# Designing a minibinder against the cyanophage baseplate Pam3 plug gp18 domain-containing protein

Target sequence: MLHKIPLQAIPNQKFSIQINNQEITISLATRHKQQLYATVSVNGEKIVDNRLCLNIQPLISVDYLPIKGNLFFIDMEGQDDPHYSGLGTRFILIYSEL

Starting binder sequence: SIEFAKEVLETMVRQLEQYLERALRRRGYSPETVQAMRDFIELMKRALREGAPEEVLERLIRPFVPFSAFLRRVEAAQ

Backbone model:
């Protein structure tokens, strides 16, 4: 199943969502060079720590973790890596269930 | 929804074809690697063309890891 994760077009945000009895906490931070970084926790356990967000590259890089899906950004208009000004419209965040 | 899965997969096809064209111009990849990319893109396009069910479209979206690694190598070569 595919989930579009609602985002605000702001430089920094942190929120939690519930998928498959898991609480997924996503923290997005804009850093130097206006690059977007993600920190992801599942049920309070950090599994991704300040990873650079790249277009169509999964955020969770290790398949042996006990995860039920993965997260990735996709540029709906081009091939650019996500920038905060286009979050939620041009750059959408997707959770793809296994 | 099937419409959302189609929109995402269509976007992926568009982007992957563009990355493949850049990879071909840069000449750093084996013919086998390029053909594997073409085969996967064709699979995605066939599923869209033939009206595959939502589950099939969603499963095609998940296996990005090999193509993600390839895409980053193309960009690193810039």
């Amino acid at each position: 199943m595919l989930h579009k994760i609602p985002l605000q077009a702001i430089p920094n945000q942190k929120f939690s969502i519930q998928i498959n009895n898991q609480e997924i906490t996503i923290s997005l931070a804009t850093r130097h060079k206006q690059q977007l970084y993600a920190t992801v926790s599942v049920n309070g356990e950090k599994i991704v720590d300040n990873r650079l967000c790249l277009n169509i590259q999964p955020l969770i890089s290790v398949d042996y973790l006990p995860i039920k899906g993965n997260l990735f950004f996709i540029d709906m208009e081009g091939q650019d890596d996500p920038h905060y000004s286009g979050l939620g419209t041009r750059f959408i965040l997707i959770y793809s269930e296994l | 929804s099937i419409e959302f899965a189609k929109e995402v997969l269509e976007t992926m096809v568009r982007q992957l074809e563009q990355y493949l064209e850049r990879a071909l111009r840069r000449r750093g990849y084996s013919p086998e690697t390029v053909q594997a990319m073409r085969d996967f893109i064709e699979l995605m396009k066939r599923a869209l063309r033939e009206g595959a069910p939502e589950e099939v479209l969603e499963r095609l979206i998940r296996p990005f890891v090999p193509f993600s690694a390839f895409l980053r190598r193309v960009e690193a070569a810039q």

The target is a cyanophage baseplate Pam3 plug gp18 domain-containing protein from Pasteurellaceae, or possibly one domain of it, and the binder is a helical miniprotein of 78 residues. Structures and binding changes alike are computed predictions, not laboratory measurements.

The site combines hydrophobic strand residues (target L2, F72, I74, I92 and I94) with neighboring loops. The binder's first helix lays F4, V8, T11 and M12 against the strands, while its R14, Q15, Q18 and R22 form hydrogen bonds along target D75 to Q79. The third helix meets both ends of the target chain and the loop containing target L54 and P58.

Each variant is made from, and compared with, the best design so far, called the working design. All mutations are in the binder.

## 1. A69V

A69V is classed as affinity-neutral in the prediction. Binder A69, in the third helix, has no lasting contact with the target, and valine only grazes target Q57. The extra methyl groups probably bury too little surface to matter, and the mutation is not kept.

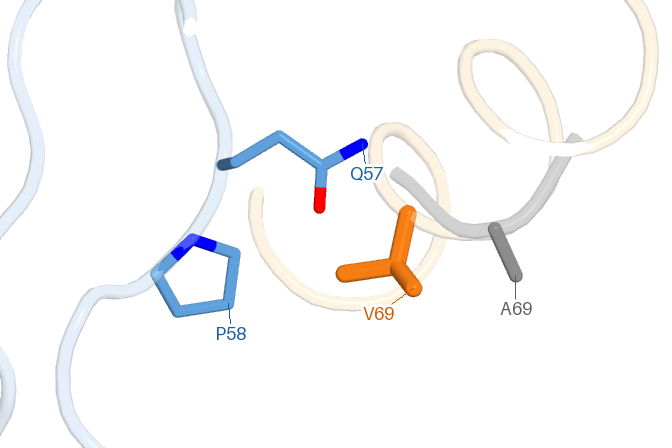
A69V near target Q57 and P58, with the old side chain in gray, the new one in orange and target residues in blue. Only one of the repeated predictions is pictured each time, with dashes for its possible hydrogen bonds; a bond that most other predictions lack is treated as absent in the text.

## 2. F64N

Predicted binding under F64N is essentially preserved. Binder F64, in the third helix, brushes target I56, whereas the smaller, polar asparagine finds no steady partner. Binder P63 settles against target P58 and F72, while binder R72 loses its salt bridge to target D81. These changes may offset one another. The working design keeps F64.

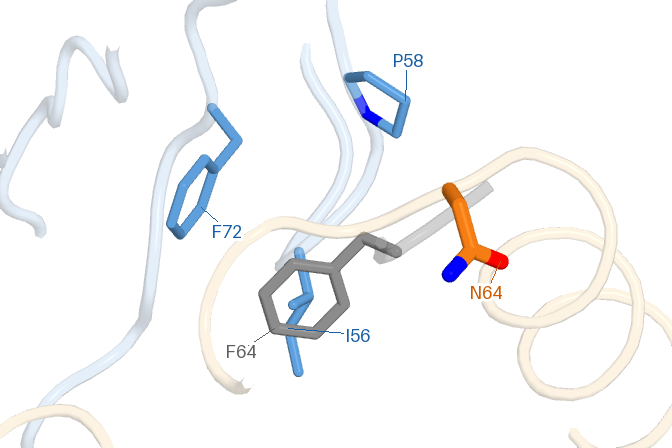
F64N with target I56, P58 and F72.

## 3. E7V

After E7V, the computed affinity is about the same. Binder E7, in the first helix, rests against target M76, which the shorter valine hardly reaches. Binder P63 again meets target P58 and F72, and binder Q18 loses its hydrogen bond to target Q79. A negative charge seems unnecessary here, but valine offers no advantage, so E7 stays.

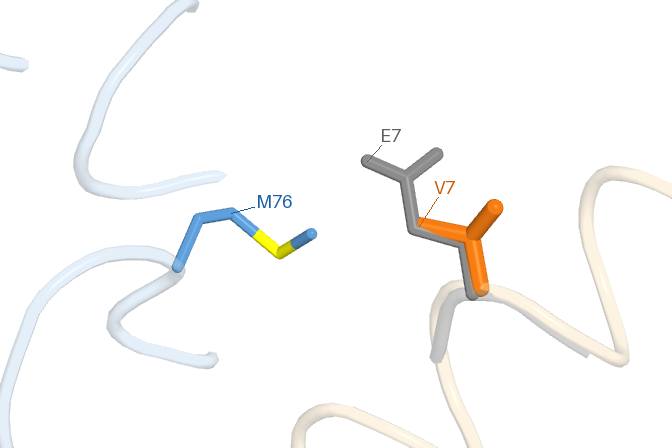
E7V beside target M76.

## 4. F4L/I61V

F4L/I61V is predicted to make the binder more potent at binding the target. In the first helix, binder F4 lies against target L2, K4, I92 and I94; leucine gives up target I92, gains target H3 and keeps the rest. In the third helix, V61 retains isoleucine's contact with target L2 and adds target F72. Binder R14 also gains a hydrogen bond to the backbone of target D75 and a contact with target E77.

Both replacements are smaller but still hydrophobic, which may let the helices sit more comfortably on the strands. This variant cannot divide the credit between them. Both enter the working design.

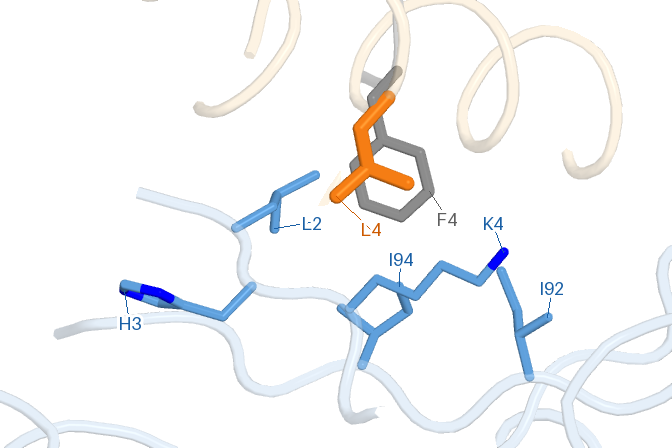
F4L among target L2, H3, K4, I92 and I94.

## 5. R14L

The modelled effect of R14L on binding is strongly detrimental. Binder R14, in the first helix, hydrogen-bonds to the backbone of target D75, M76 and G78 and lies along target E77 and G78. Leucine keeps none of this, and binder M12 also loses target I74.

Exposed backbone carbonyls suit a long side chain tipped with hydrogen-bond donors. Leucine has neither the reach nor the donors, which probably explains the loss. R14 stays.

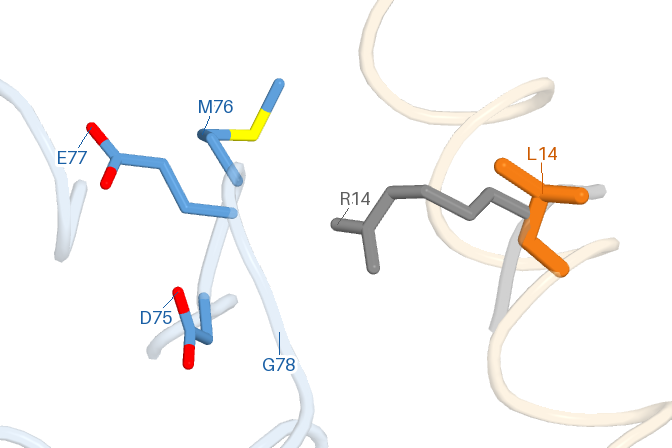
R14L beside target D75, M76, E77 and G78.

## 6. V8I/R14H

When it comes to V8I/R14H, predicted binding gets much worse. In the first helix, I8 keeps valine's contact with target I94 and adds target M76, but H14 loses arginine's hold on the target loop. Binder L4 also parts from target L2, H3 and I94.

Histidine can donate hydrogen bonds but may be too short to do so here. The larger isoleucine could also disturb the packing of nearby binder L4, so neither mutation takes sole blame. Both are dropped.

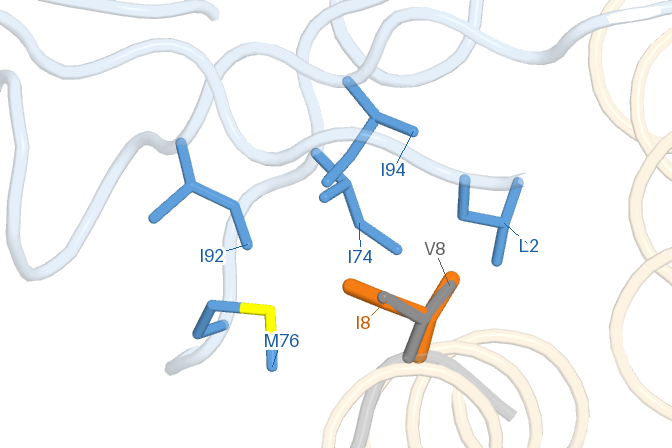
V8I with target L2, I74, M76, I92 and I94.

## 7. T11S/A69V

The prediction classes T11S/A69V as affinity-reducing. In the first helix, serine keeps threonine's contacts with target I74 and M76 and adds a hydrogen bond to the backbone of target D75. V69 loses the faint contacts that alanine now has with target I56, Q57 and P58. Binder V65 and R72 lose target F72 and L54, respectively.

A new hydrogen bond does not guarantee a gain. The earlier neutral result for A69V casts suspicion on the loss of threonine's methyl group, but it comes from a different background. Neither mutation is kept.

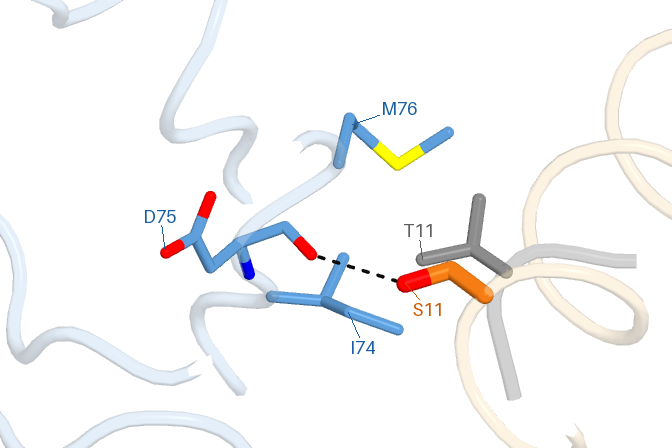
T11S against target I74, D75 and M76.

## 8. E7F

Computed binding under E7F is severely impaired. Phenylalanine contacts target M76, as glutamate does. Elsewhere, however, binder L4 loses target I94, and binder R14 loses its links to target D75 and E77.

Since valine is tolerated here in the starting design, bulk is a likelier cause than lost charge: the ring may unsettle the first helix. E7 is retained.

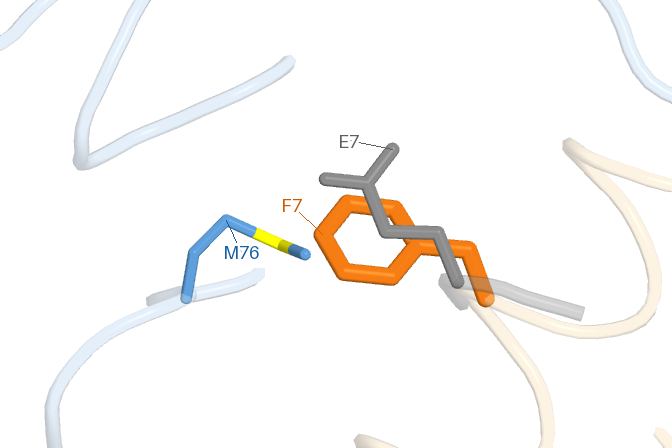
E7F beside target M76.

## 9. Q15F/Y19Q

After Q15F/Y19Q, the expected affinity is much lower. Binder Q15, in the first helix, hydrogen-bonds to target N55 and the backbone of target D75 and G78, while its own backbone bonds to target Q79. Phenylalanine leans on target I56 and Q79 but makes none of those bonds. One turn along, Q19 loses tyrosine's light touch on target Q79, and binder L4, M12 and R14 also shed contacts.

A nonpolar ring probably leaves the target's polar groups poorly satisfied, though the two mutations are not separated here. Both are discarded.

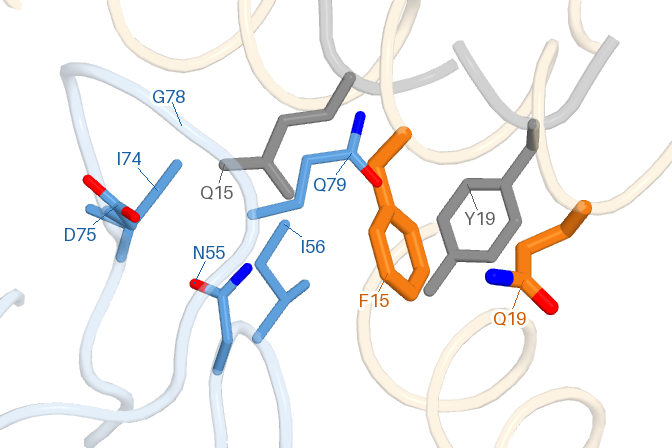
Q15F/Y19Q with target N55, I56, I74, D75, G78 and Q79.

## 10. Q15T

Q15T is expected to leave the binder less potent than the working design. Threonine still contacts target Q79 but loses glutamine's hydrogen bonds. Binder Y19 gains target I56, while binder L4 loses target H3 and K4, and binder R14 loses its bond to target D75.

Polarity alone appears insufficient, as threonine lacks glutamine's length and its amide group. The working design keeps Q15.

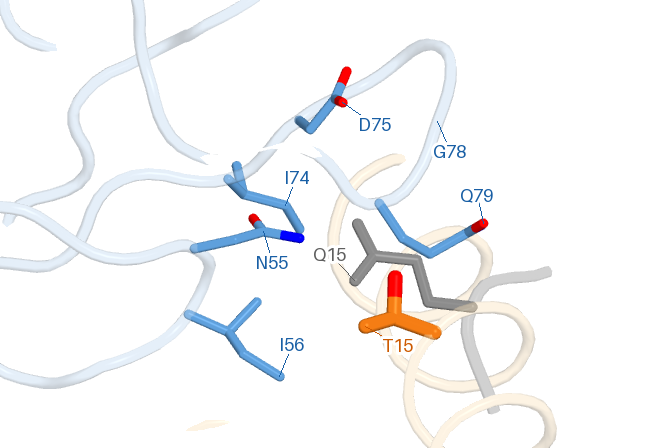
Q15T with target N55, I56, I74, D75, G78 and Q79.

## 11. R14L/R22L

The predicted effect of R14L/R22L on binding is sharply unfavorable. The bonds from binder R14 to the target backbone disappear, as does the bond from binder R22, farther along the first helix, to target Q79. Neither leucine engages the target, although binder Y19 now rests on target Q79.

R14L alone already causes a large predicted loss, so this says little about the worth of R22. Both arginines stay.

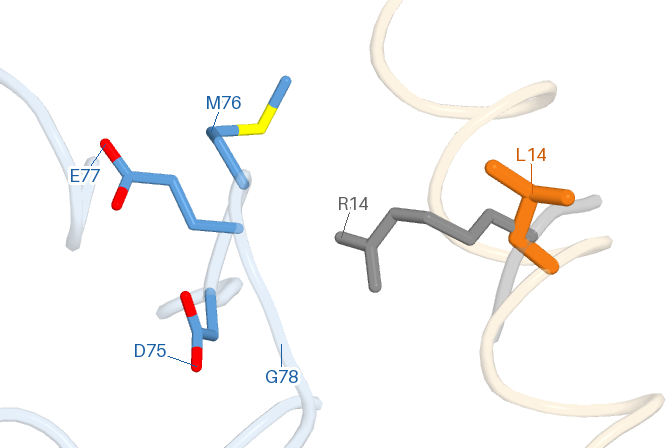
R14L near target D75, M76, E77 and G78.

## 12. S1K

With S1K, modelled binding gets worse. At the binder's N terminus, serine skims target L2 and lysine skims target M1. Farther away, binder R14 loses its links to target D75 and E77, and binder Y19 gains target Q79. The faint local contacts do not explain the result. The mutation is not kept.

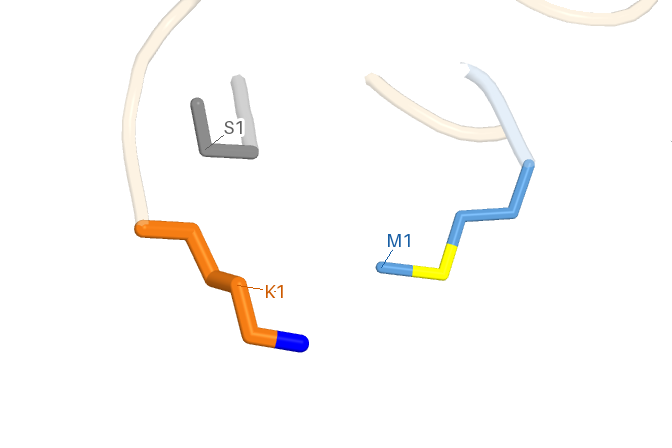
S1K near target M1.

## 13. F70Y

F70Y is classed as strongly affinity-enhancing in the prediction. Neither phenylalanine nor tyrosine at this third-helix position makes a sustained contact with the target, so the contacts do not explain the gain. The added hydroxyl might favor the binder's own fold or suit a partly exposed position, but that is conjecture. F70Y joins F4L/I61V in the working design.

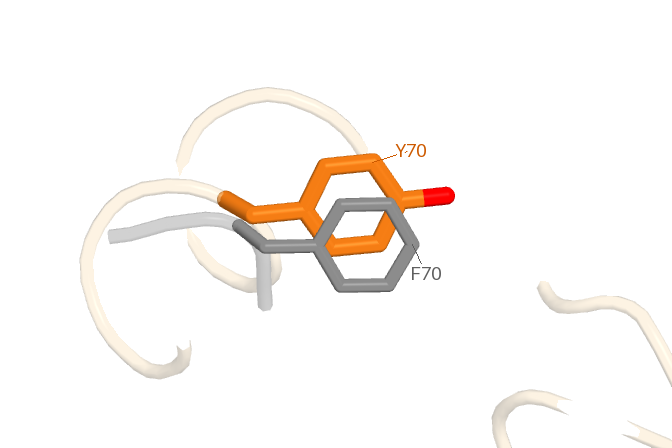
F70Y, with no target residue close enough to be drawn.

## 14. R14F/V65Y

Predicted binding under R14F/V65Y is greatly impaired. In the current working design, binder R14 bonds to the backbone of target M76; phenylalanine has no stable contact. In the third helix, binder V65 nestles against target I56, P58 and F72, of which tyrosine keeps only P58. Binder L4, M12 and F64 lose hydrophobic contacts, while binder Y19 and P63 gain some.

Both the missing donor and an oversized ring at position 65 could contribute. Neither mutation is carried forward.

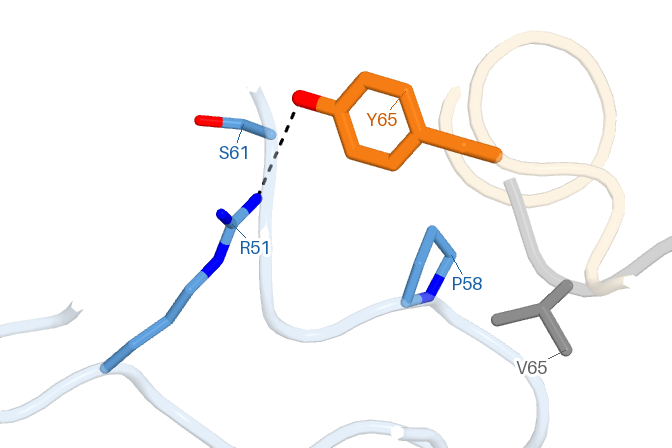
V65Y near target R51, P58 and S61, with the old binder laid onto the new pose.

## 15. L4F

After L4F, the computed affinity is far lower. The restored phenylalanine keeps target L2 and K4 but trades target H3 and I94 for I92, and the binder shifts on the target. Binder E7, Q18 and V61 gain interactions, but binder R14, E58 and V65 lose links to target M76, M1 and I56, respectively.

This reversal isolates position 4. With V61 and Y70 present, leucine is favored, perhaps because the rigid ring forces a poorer seating. L4 stays.

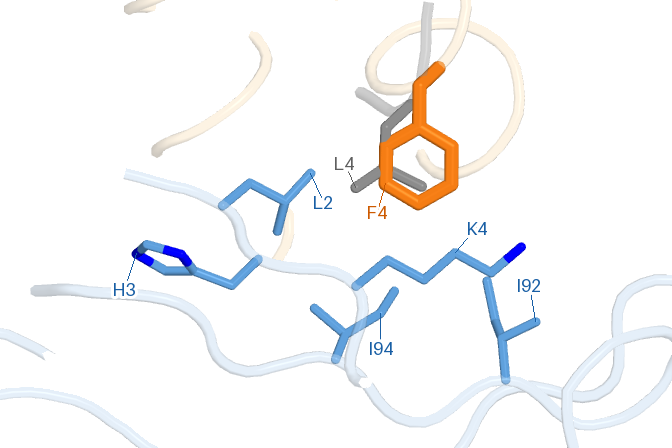
L4F among target L2, H3, K4, I92 and I94.

## 16. S68Y

S68Y is predicted to leave the binder about equally potent. Serine and tyrosine at this third-helix position both touch target I56. Binder R72 exchanges its contact with target L54 for a hydrogen bond to the backbone of target N55, and binder Q18 bonds to target Q79. There seems to be room for a ring but little benefit from it, so S68 is retained.

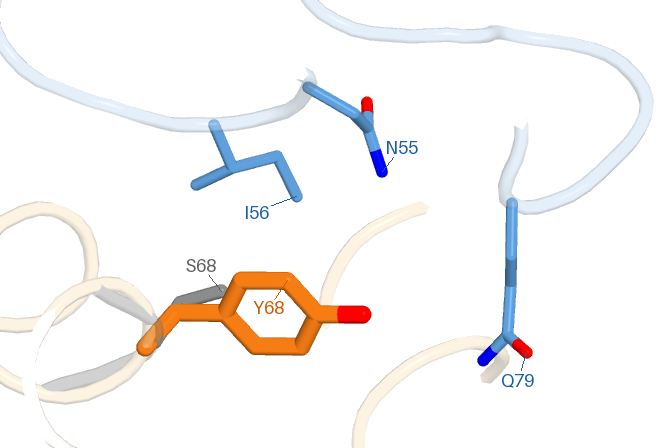
S68Y with target N55, I56 and Q79.

## 17. Q15T

The modelled effect of Q15T on binding, now with Y70 present, is strongly detrimental. Glutamine's hydrogen bonds give way to glancing contacts with target N55, I56, G78 and Q79. Binder V65 and R72 lose target I56 and L54, respectively, and new packing by binder V8 and Y19 does not compensate. Losses in both backgrounds support the inference that this position needs glutamine's reach and amide. Q15 stays.

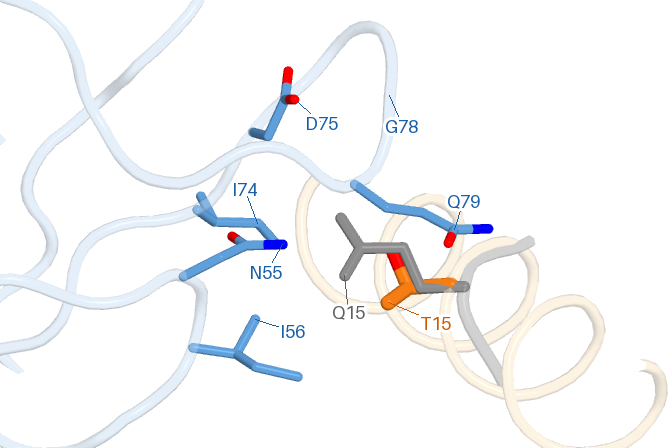
Q15T near target N55, I56, I74, D75, G78 and Q79.

## The final design

The best design overall is F4L/I61V/F70Y. Its predicted binding is far better than that of the starting design, and its interface is modelled with confidence.

Final sequence: SIELAKEVLETMVRQLEQYLERALRRRGYSPETVQAMRDFIELMKRALREGAPEEVLERLVRPFVPFSAYLRRVEAAQ

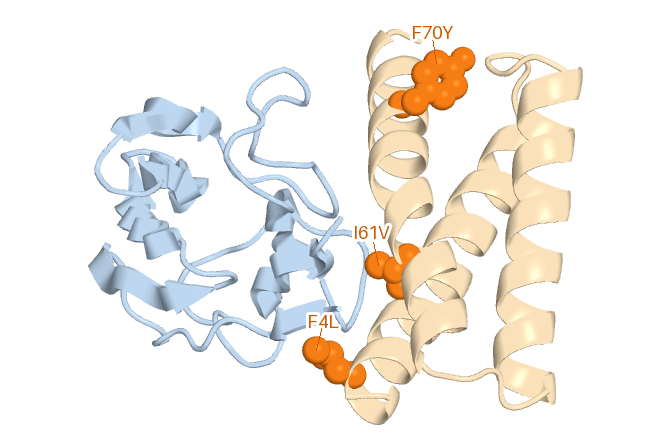
The final complex, with the target in pale blue, the binder in pale orange and the side chains changed by F4L/I61V/F70Y as orange spheres.

## What this target wants from a binder

The predictions favor moderately sized, largely hydrophobic side chains over the target's strands. Binder L4, V8, T11, M12 and V61 cover target L2, F72, I74 and I94, and binder V65 extends this surface to target I56 and P58.

Against the loops, they favor long polar side chains. Binder R14 reaches the backbone of target M76, and binder Q15 links target N55, D75, G78 and Q79. Every variant that replaces either one is predicted to bind worse. Binder R22, E58, R62 and R72 add polar contacts whose individual value is untested. Tyrosine is favored at binder position 70, although it has no steady contact with the target.

The predictions argue against shorter or nonpolar residues at binder positions 14 and 15, phenylalanine at 4 or 7, and lysine at 1. Isoleucine at 8, serine at 11 and tyrosine at 65 also merit caution, although each appears only alongside another mutation.